# Supplementary Note: Successive mutations in a nanobody against a death-on-curing family toxin

The target is a type II toxin-antitoxin system death-on-curing family toxin from Sphingosinicellaceae, and the binder is a nanobody.

Target sequence: MAEAIALPPLQAILDLHRQSIERFGGSHGLRDSGAVEAALARAEQLLAYGGPDVGIHAVAAAVGYSLAKIRHPFVDGNNRVAWFTMFVILRLNGFYLDAREVDATAVVLGVADGSVDEISLVTFLQANSWRVRA

Starting nanobody sequence: QVQLQESGGGLVQAGGSLRLSCAASGSSIDEPPLTWYRQAPGKQREWVATMNYRDIKTYASSVEGRFTLSRDNAKNTVYLQMNSLKPEDTAVYYCNLFRGAKHYWGQGTQVTVSS

The two are predicted to dock like this:
């Protein structure tokens, strides 16, 4: 039985970036909208072709991994946007992502520098999220 | 350096119970999340249950209502009480934590549920 998994639209990710820069600093700017579109397309492809066991943590990790590993879709704040986008994907689908700030920073920096692979990011999201009541 | 040691596995008949332990050294179990996974031969590793740093306990739908997490901070140990065991629960069970951009895994403990 398949349940619909909700994904944020491209504009929502761009808005997350803008809000992140306004709240936490850095320079505005989008270098490569195609990189953001590719991240969402990867998630859609996983849902379409990944089989019946595709879970929301894998979908969120696919997008977050693409954003953090794809250098510089934005001028600044790529790691923060990757984190917030994973948070939003999980939240839209009934999961609350919460980790100590040091662990959240470490995992996203690890994705960006290649020390944390996508499977390890899925493991992290599973360990640091839980289902919330509707 | 962080080390995890699982114990408590064994052979049990369907409907039976086991309690697994994950003892940690080099890290406190009440700061990083401690997570149980399982892996049956030829299958992908499957998430089972997590106790996070806020003491929130979450379970995979396949085990919810049957498995219960608890901990003993004095022994730096997390327990997985497994009740109403089914043959589908047969796997090697691992505990895991993530810290400093690294996952730490125990060696695993075998659980075998016969029908």
């Amino acid at each position: 039985m398949a349940e619909a998994i909700a994904l944020p639209p491209l504009q929502a990710i761009l808005d997350l970036h803008r809000q992140s820069i306004e709240r936490f600093g850095g320079s505005h700017g989008l270098r490569d909208s195609g990189a953001v579109e590719a991240a969402l397309a990867r998630a859609e492809q996983l849902l379409a072709y990944g089989g019946p066991d595709v879970g929301i943590h894998a979908v969120a990790a696919a997008v977050g991994y693409s954003l953090a590993k794809i250098r510089h879709p934005f001028v600044d704040g790529n790691n923060r946007v990757a984190w917030f986008t994973m948070f939003v994907i999980l939240r839209l689908n009934g999961f609350y992502l919460d980790a100590r700030e040091v662990d959240a920073t470490a995992v996203v920096l690890g994705v960006a520098d290649g020390s944390v692979d996508e499977i390890s990011l899925v493991t992290f999201l599973q360990a640091n999220s839980w289902r919330v009541r509707a | 350096q962080v080390q995890l040691q699982e114990s408590g596995g064994g052979l049990v008949q369907a409907g039976g119970s086991l309690r697994l332990s994950c003892a940690a050294s080099g890290s406190s179990i009440d700061e990083p999340p401690l997570t149980w996974y399982r892996q049956a031969p030829g299958k992908q590793r499957e998430w089972v249950a997590t106790m996070n740093y806020r003491d929130i306990k979450t379970y995979a739908s396949s085990v919810e209502g049957r498995f219960t997490l608890s901990r003993d901070n004095a022994k730096n140990t997390v327990y997985l009480q497994m009740n109403s065991l089914k043959p589908e629960d047969t796997a090697v069970y691992y505990c895991n934590l993530f810290r400093g951009a690294k996952h730490y895994w125990g060696q695993g403990t075998q659980v075998t549920v016969s029908s």

Structures and binding changes alike are computed, not measured: each change reflects how favorably a structure prediction model rates that variant's interface. Residues are numbered sequentially along each chain shown.

## P33Q/Y53H

The first mutant, P33Q/Y53H, is made on the starting design and is predicted to impair binding severely. In the starting design, binder Y53 (CDR2) hydrogen-bonds to target D98 and lies against D98, A99 and R100, while P33 (CDR1) makes only slight contact with A127 and N128. The model no longer places the mutant with confidence, so its new contacts cannot be read. Histidine is smaller than tyrosine and may cover this loop less well, but the two mutations are not separated. The starting design remains the incumbent, meaning the best design so far.

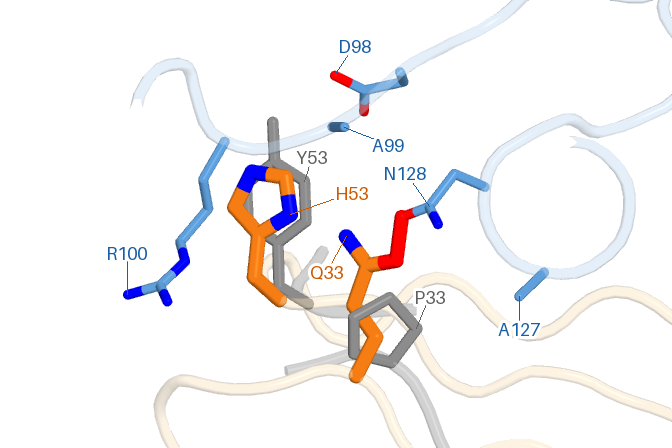
Close-up of Y53H and P33Q near target residues D98, A99, R100, A127 and N128, with the old side chains in gray, the new ones in orange and the target's residues in blue. Throughout, dashed lines are the polar contacts of just the one model drawn; only those that persist from model to model count as bonds in the text.

## T58I

T58I, a single mutation in CDR2, is also predicted to destabilize the complex strongly. T58 rests on target W130 in the incumbent; with I58, no reliable placement is obtained. Isoleucine should tolerate a hydrophobic neighbor, so the packing alone does not explain the loss. What it lacks is threonine's hydroxyl, and a need for some polarity here is a plausible reason. T58 is retained.

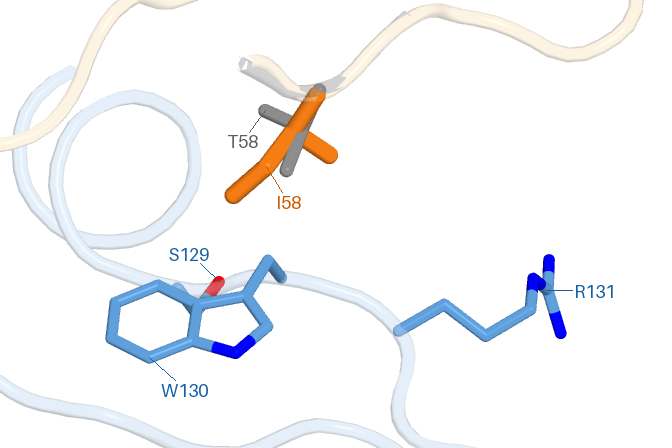
Close-up of T58I, laid onto the earlier design's pose, with target residues S129, W130 and R131.

## F98V

F98V, in CDR3, outperforms the incumbent in silico. F98 packs against target V107, V116 and F124; the smaller V98 touches F124 and A127 instead. Elsewhere, binder Y37 gives up a hydrogen bond to the backbone of T123 but now packs on Q126, T50 gains a hydrogen bond to the backbone of Q126, and the backbone of Y59 gains one to R131. The large aromatic ring may simply fit poorly at this site. F98V is carried forward, and this design becomes the incumbent.

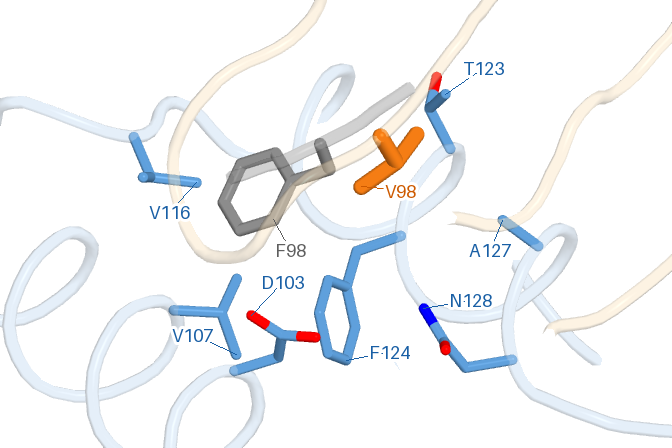
Close-up of F98V with target residues D103, V107, V116, T123, F124, A127 and N128.

## V98A/G100Y

With V98A/G100Y, predicted binding is weaker than the incumbent's. A98 loses the packing on target F124 and keeps only a slight contact with A127. Y100 adds packing on V102, and the backbone hydrogen bond from position 100 to D103 persists. Alanine may be too small to fill the space beside F124, although the added tyrosine could equally be at fault. Neither mutation is kept.

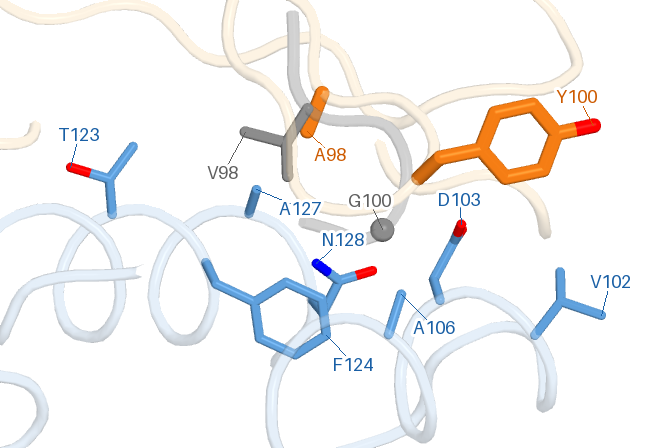
Close-up of G100Y and V98A with target residues V102, D103, A106, T123, F124, A127 and N128.

## T58S

T58S leaves predicted binding essentially unchanged. S58 still packs on target W130, as T58 does. Serine is slightly smaller than threonine but keeps the hydroxyl, which may be why it is tolerated. With no predicted gain, T58 stays in the incumbent.

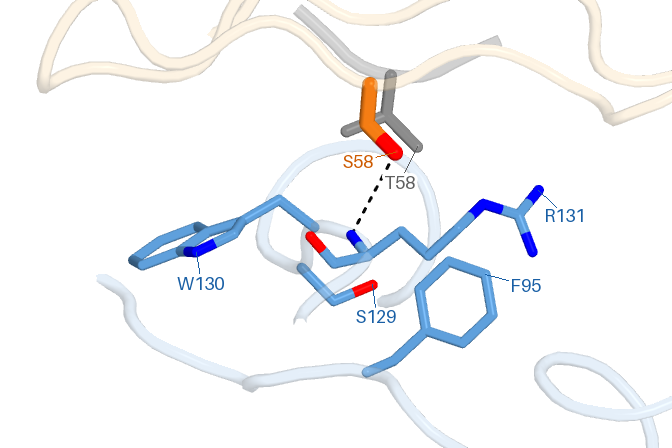
Close-up of T58S with target residues F95, S129, W130 and R131.

## N52G/I56V

N52G/I56V, a pair in CDR2, is predicted to impair binding by a wide margin. Both N52 and I56 pack on target W130 in the incumbent, and the mutant has no dependable pose from which to read replacement contacts. Glycine has no side chain to offer the tryptophan, and valine is a little smaller than isoleucine, so lost packing is a reasonable suspicion. The pair cannot show which mutation matters more, and both are dropped.

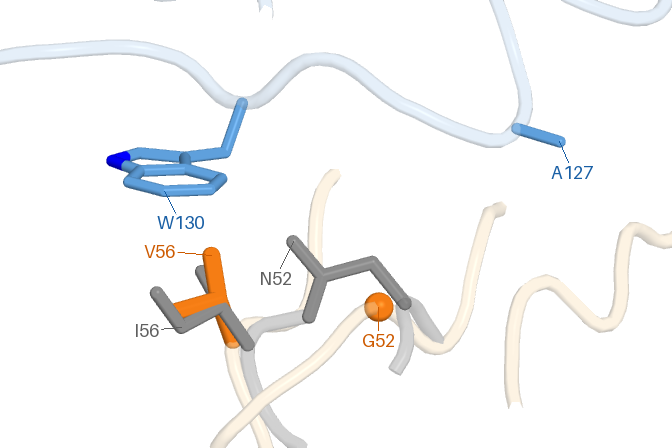
Close-up of I56V and N52G, laid onto the earlier design's pose, with target residues A127 and W130.

## Y53W/N96D

The mutant Y53W/N96D underperforms the incumbent in silico, and the deficit is large. Y53 again starts from its hydrogen bond to target D98 and its packing on D98, A99 and R100; N96 (CDR3) makes only marginal contact with T123. The model's confidence in the pose is lost. Tryptophan is aromatic but bulkier than tyrosine and has no hydroxyl, which may suit this polar loop less well. N96D came along with it, however, so the cause remains open. The incumbent is unchanged.

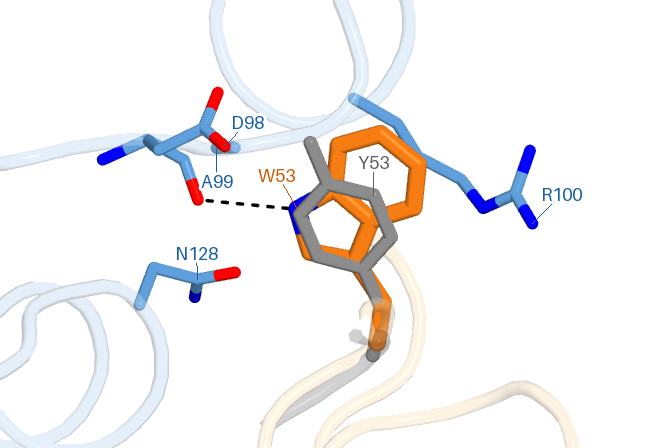
Close-up of Y53W with target residues D98, A99, R100 and N128.

## V98Y

V98Y is predicted to weaken binding. The incumbent's V98 packs on target F124 and A127, whereas Y98 yields no pose firm enough to interpret. This single mutation returns a large aromatic side chain to position 98, and its bulk is the likeliest problem, in keeping with the F98V result. V98 is kept.

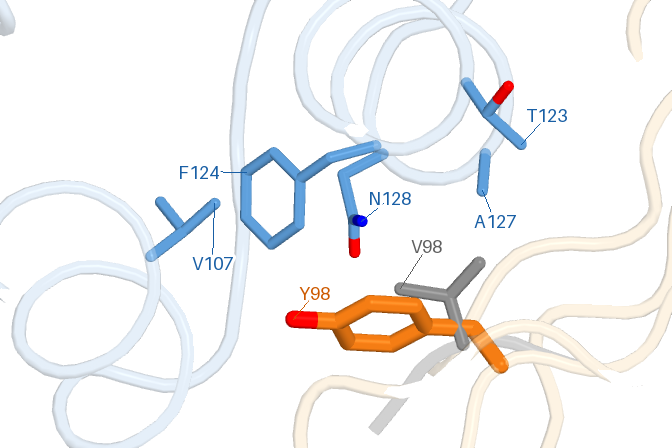
Close-up of V98Y with target residues V107, T123, F124, A127 and N128.

## A101I/H103G

A101I/H103G, both in CDR3, is predicted to improve binding. A101 only grazes target A106, V107 and V116, while I101 packs on A106, V107 and F124. H103 had hydrogen-bonded to the backbone of S120 and packed on S120 and T123; G103 has no lasting contact. Other contacts shift too: W47 now packs on F95 and T58 hydrogen-bonds to the backbone of R131, while Y37 loses T123, V98 loses F124, and the backbone of G100 loses its hydrogen bond to D103. The larger hydrophobic side chain at 101 offers a natural explanation, but the contribution of H103G is unknown. Both mutations are carried forward in the new incumbent, alongside V98.

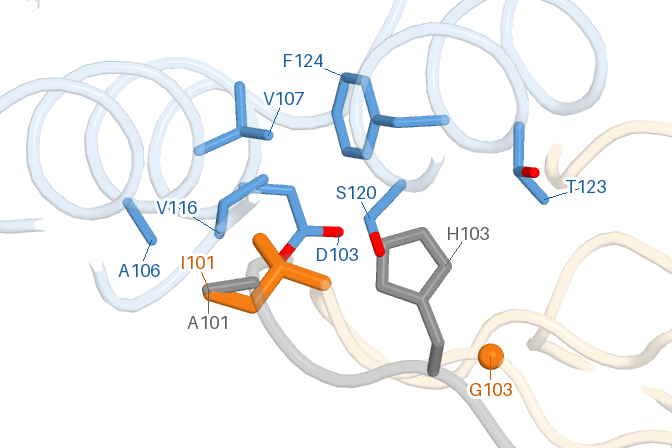
Close-up of A101I and H103G with target residues D103, A106, V107, V116, S120, T123 and F124.

## T58S with I101 and G103

On this new background, T58S is predicted to bind about as well as the incumbent. S58 preserves both the packing on target W130 and the side-chain hydrogen bond to the backbone of R131. Binder E31 also gains a salt bridge with R100, without any clear predicted benefit. The shared hydroxyl again fits the neutral result, and T58 remains.

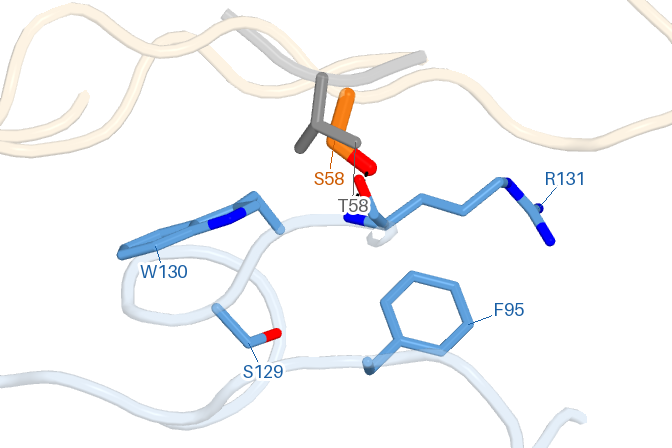
Close-up of T58S with target residues F95, S129, W130 and R131.

## N96R

N96R makes no appreciable difference to predicted binding. N96 scarcely meets target T123, whereas R96 both hydrogen-bonds to it and packs on it, and binder T35 gains packing on A127. The contacts do not explain why these additions bring no advantage. N96 stays in place.

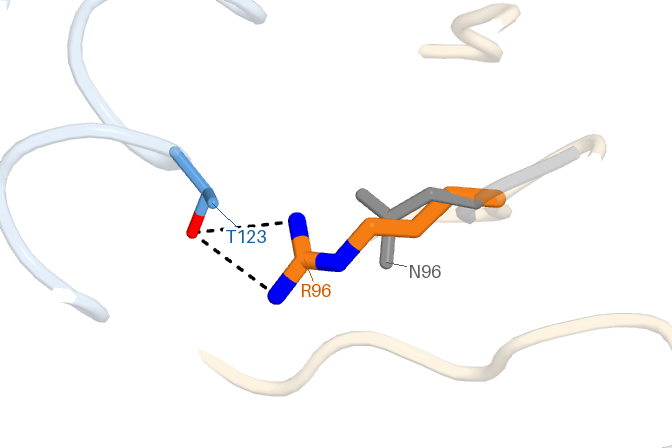
Close-up of N96R with target residue T123.

## V98M

V98M yields stronger predicted binding than the incumbent. V98 packs only on target A127 in this background, while M98 reaches T123, F124 and A127. I101 adds packing on D103, and T58 exchanges its hydrogen bond to the backbone of R131 for packing on that residue. Methionine is longer than valine, hydrophobic and free of a rigid ring, which may let it fill this site where aromatic side chains do not fit. The mutation is carried forward, so the incumbent now holds M98, I101 and G103.

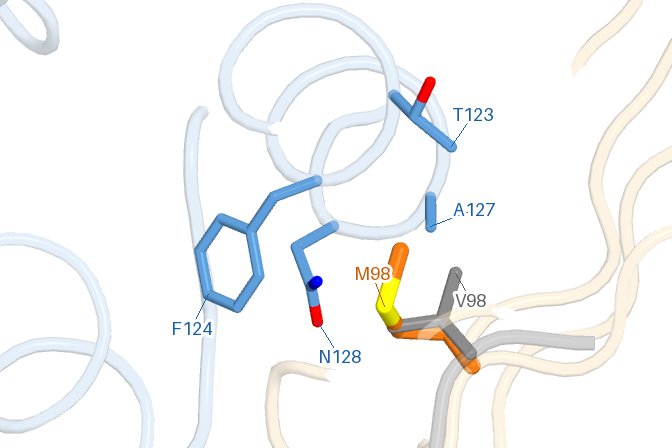
Close-up of V98M with target residues T123, F124, A127 and N128.

## R54G

R54G, in CDR2, is predicted to destabilize the complex severely. In the incumbent, R54 packs on target D98 and forms a salt bridge with it. Glycine can do neither, and the model finds no trustworthy pose. As this is a single mutation, the loss of a positive charge facing an acidic residue is the most direct explanation. R54 is retained.

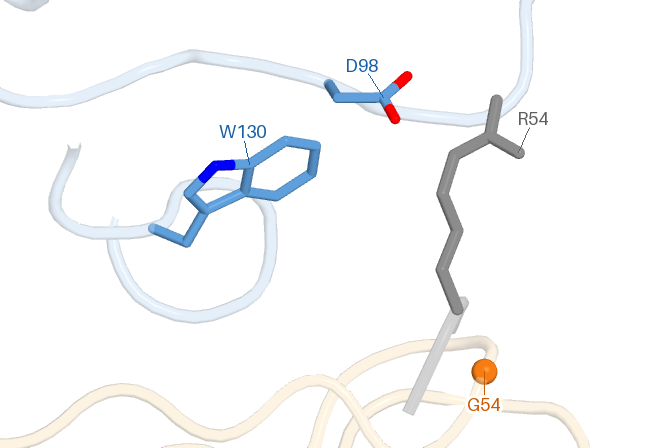
Close-up of R54G, laid onto the earlier design's pose, with target residues D98 and W130.

## N52G/I56R

For N52G/I56R, predicted binding is weaker than the incumbent's. N52 has only faint contact with target A127 and W130, and G52 has none that lasts. R56 still packs on W130, as I56 did, yet nearby Y53 loses its hydrogen bond to D98 and its packing on D98 and A99. That disruption probably contributes to the result, but which mutation causes it is unresolved. Neither is adopted.

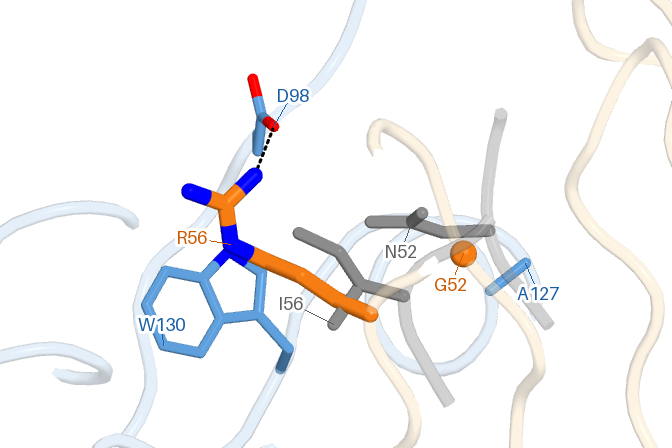
Close-up of I56R and N52G with target residues D98, A127 and W130.

## T58S with M98

T58S beside M98 is predicted to perform on a par with the incumbent. S58 keeps the packing on target W130 and exchanges packing on R131 for a hydrogen bond to that residue's backbone, while binder S61 loses its hydrogen bond to R131. These small exchanges may roughly cancel. T58 is kept.

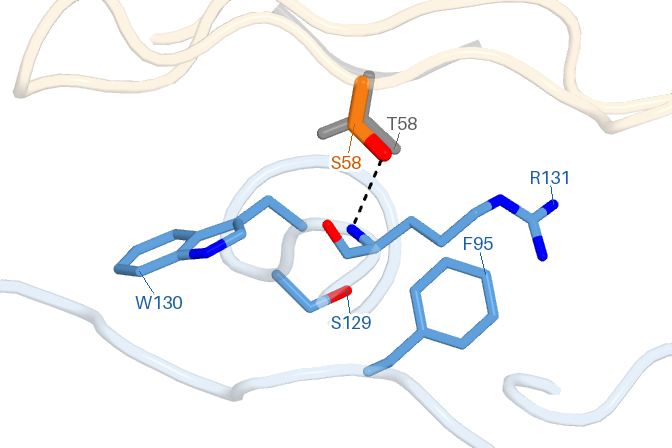
Close-up of T58S with target residues F95, S129, W130 and R131.

## The final design

The overall best is the V98M mutant, which differs from the starting design by F98M/A101I/H103G. Its predicted binding is far stronger than the starting design's, and its modelled interface is confident.

Final nanobody sequence: QVQLQESGGGLVQAGGSLRLSCAASGSSIDEPPLTWYRQAPGKQREWVATMNYRDIKTYASSVEGRFTLSRDNAKNTVYLQMNSLKPEDTAVYYCNLMRGIKGYWGQGTQVTVSS

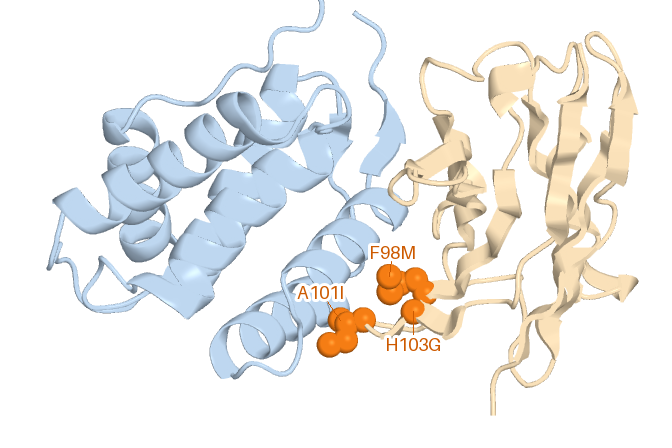
The whole final complex, with the target in pale blue, the binder in pale orange and the side chains that differ from the start as orange spheres.

## What this target wants from a binder

The predictions favor a positive charge at binder position 54, facing target D98; removing it is among the most damaging changes. Beside it, tyrosine at 53 is the best residue tried against D98, A99 and R100. Histidine and tryptophan both appear in much weaker mutants, though each had a companion mutation.

Against W130, position 58 favors a small side chain with a hydroxyl: threonine and serine are interchangeable in three backgrounds, while isoleucine is strongly disfavored. Keeping N52 and I56 is the safer choice, since both pairs that change them are predicted to bind less well, but their separate roles are unknown.

In CDR3, position 98 favors a flexible, medium-sized hydrophobic side chain that reaches F124 and A127. Methionine is predicted to surpass valine, and valine to surpass phenylalanine and tyrosine; alanine looks too small, though it was tried only with G100Y. Isoleucine at 101 suits the surface formed by A106, V107 and F124, with the caveat that it arrived together with H103G. Position 96 appears permissive to arginine, while aspartate there was tested only alongside Y53W.

The main things to avoid are losing the charge at 54, placing a bulky aromatic at 98 and removing the hydroxyl at 58. Extra contacts are not a goal in themselves: N96R gains several with no predicted benefit.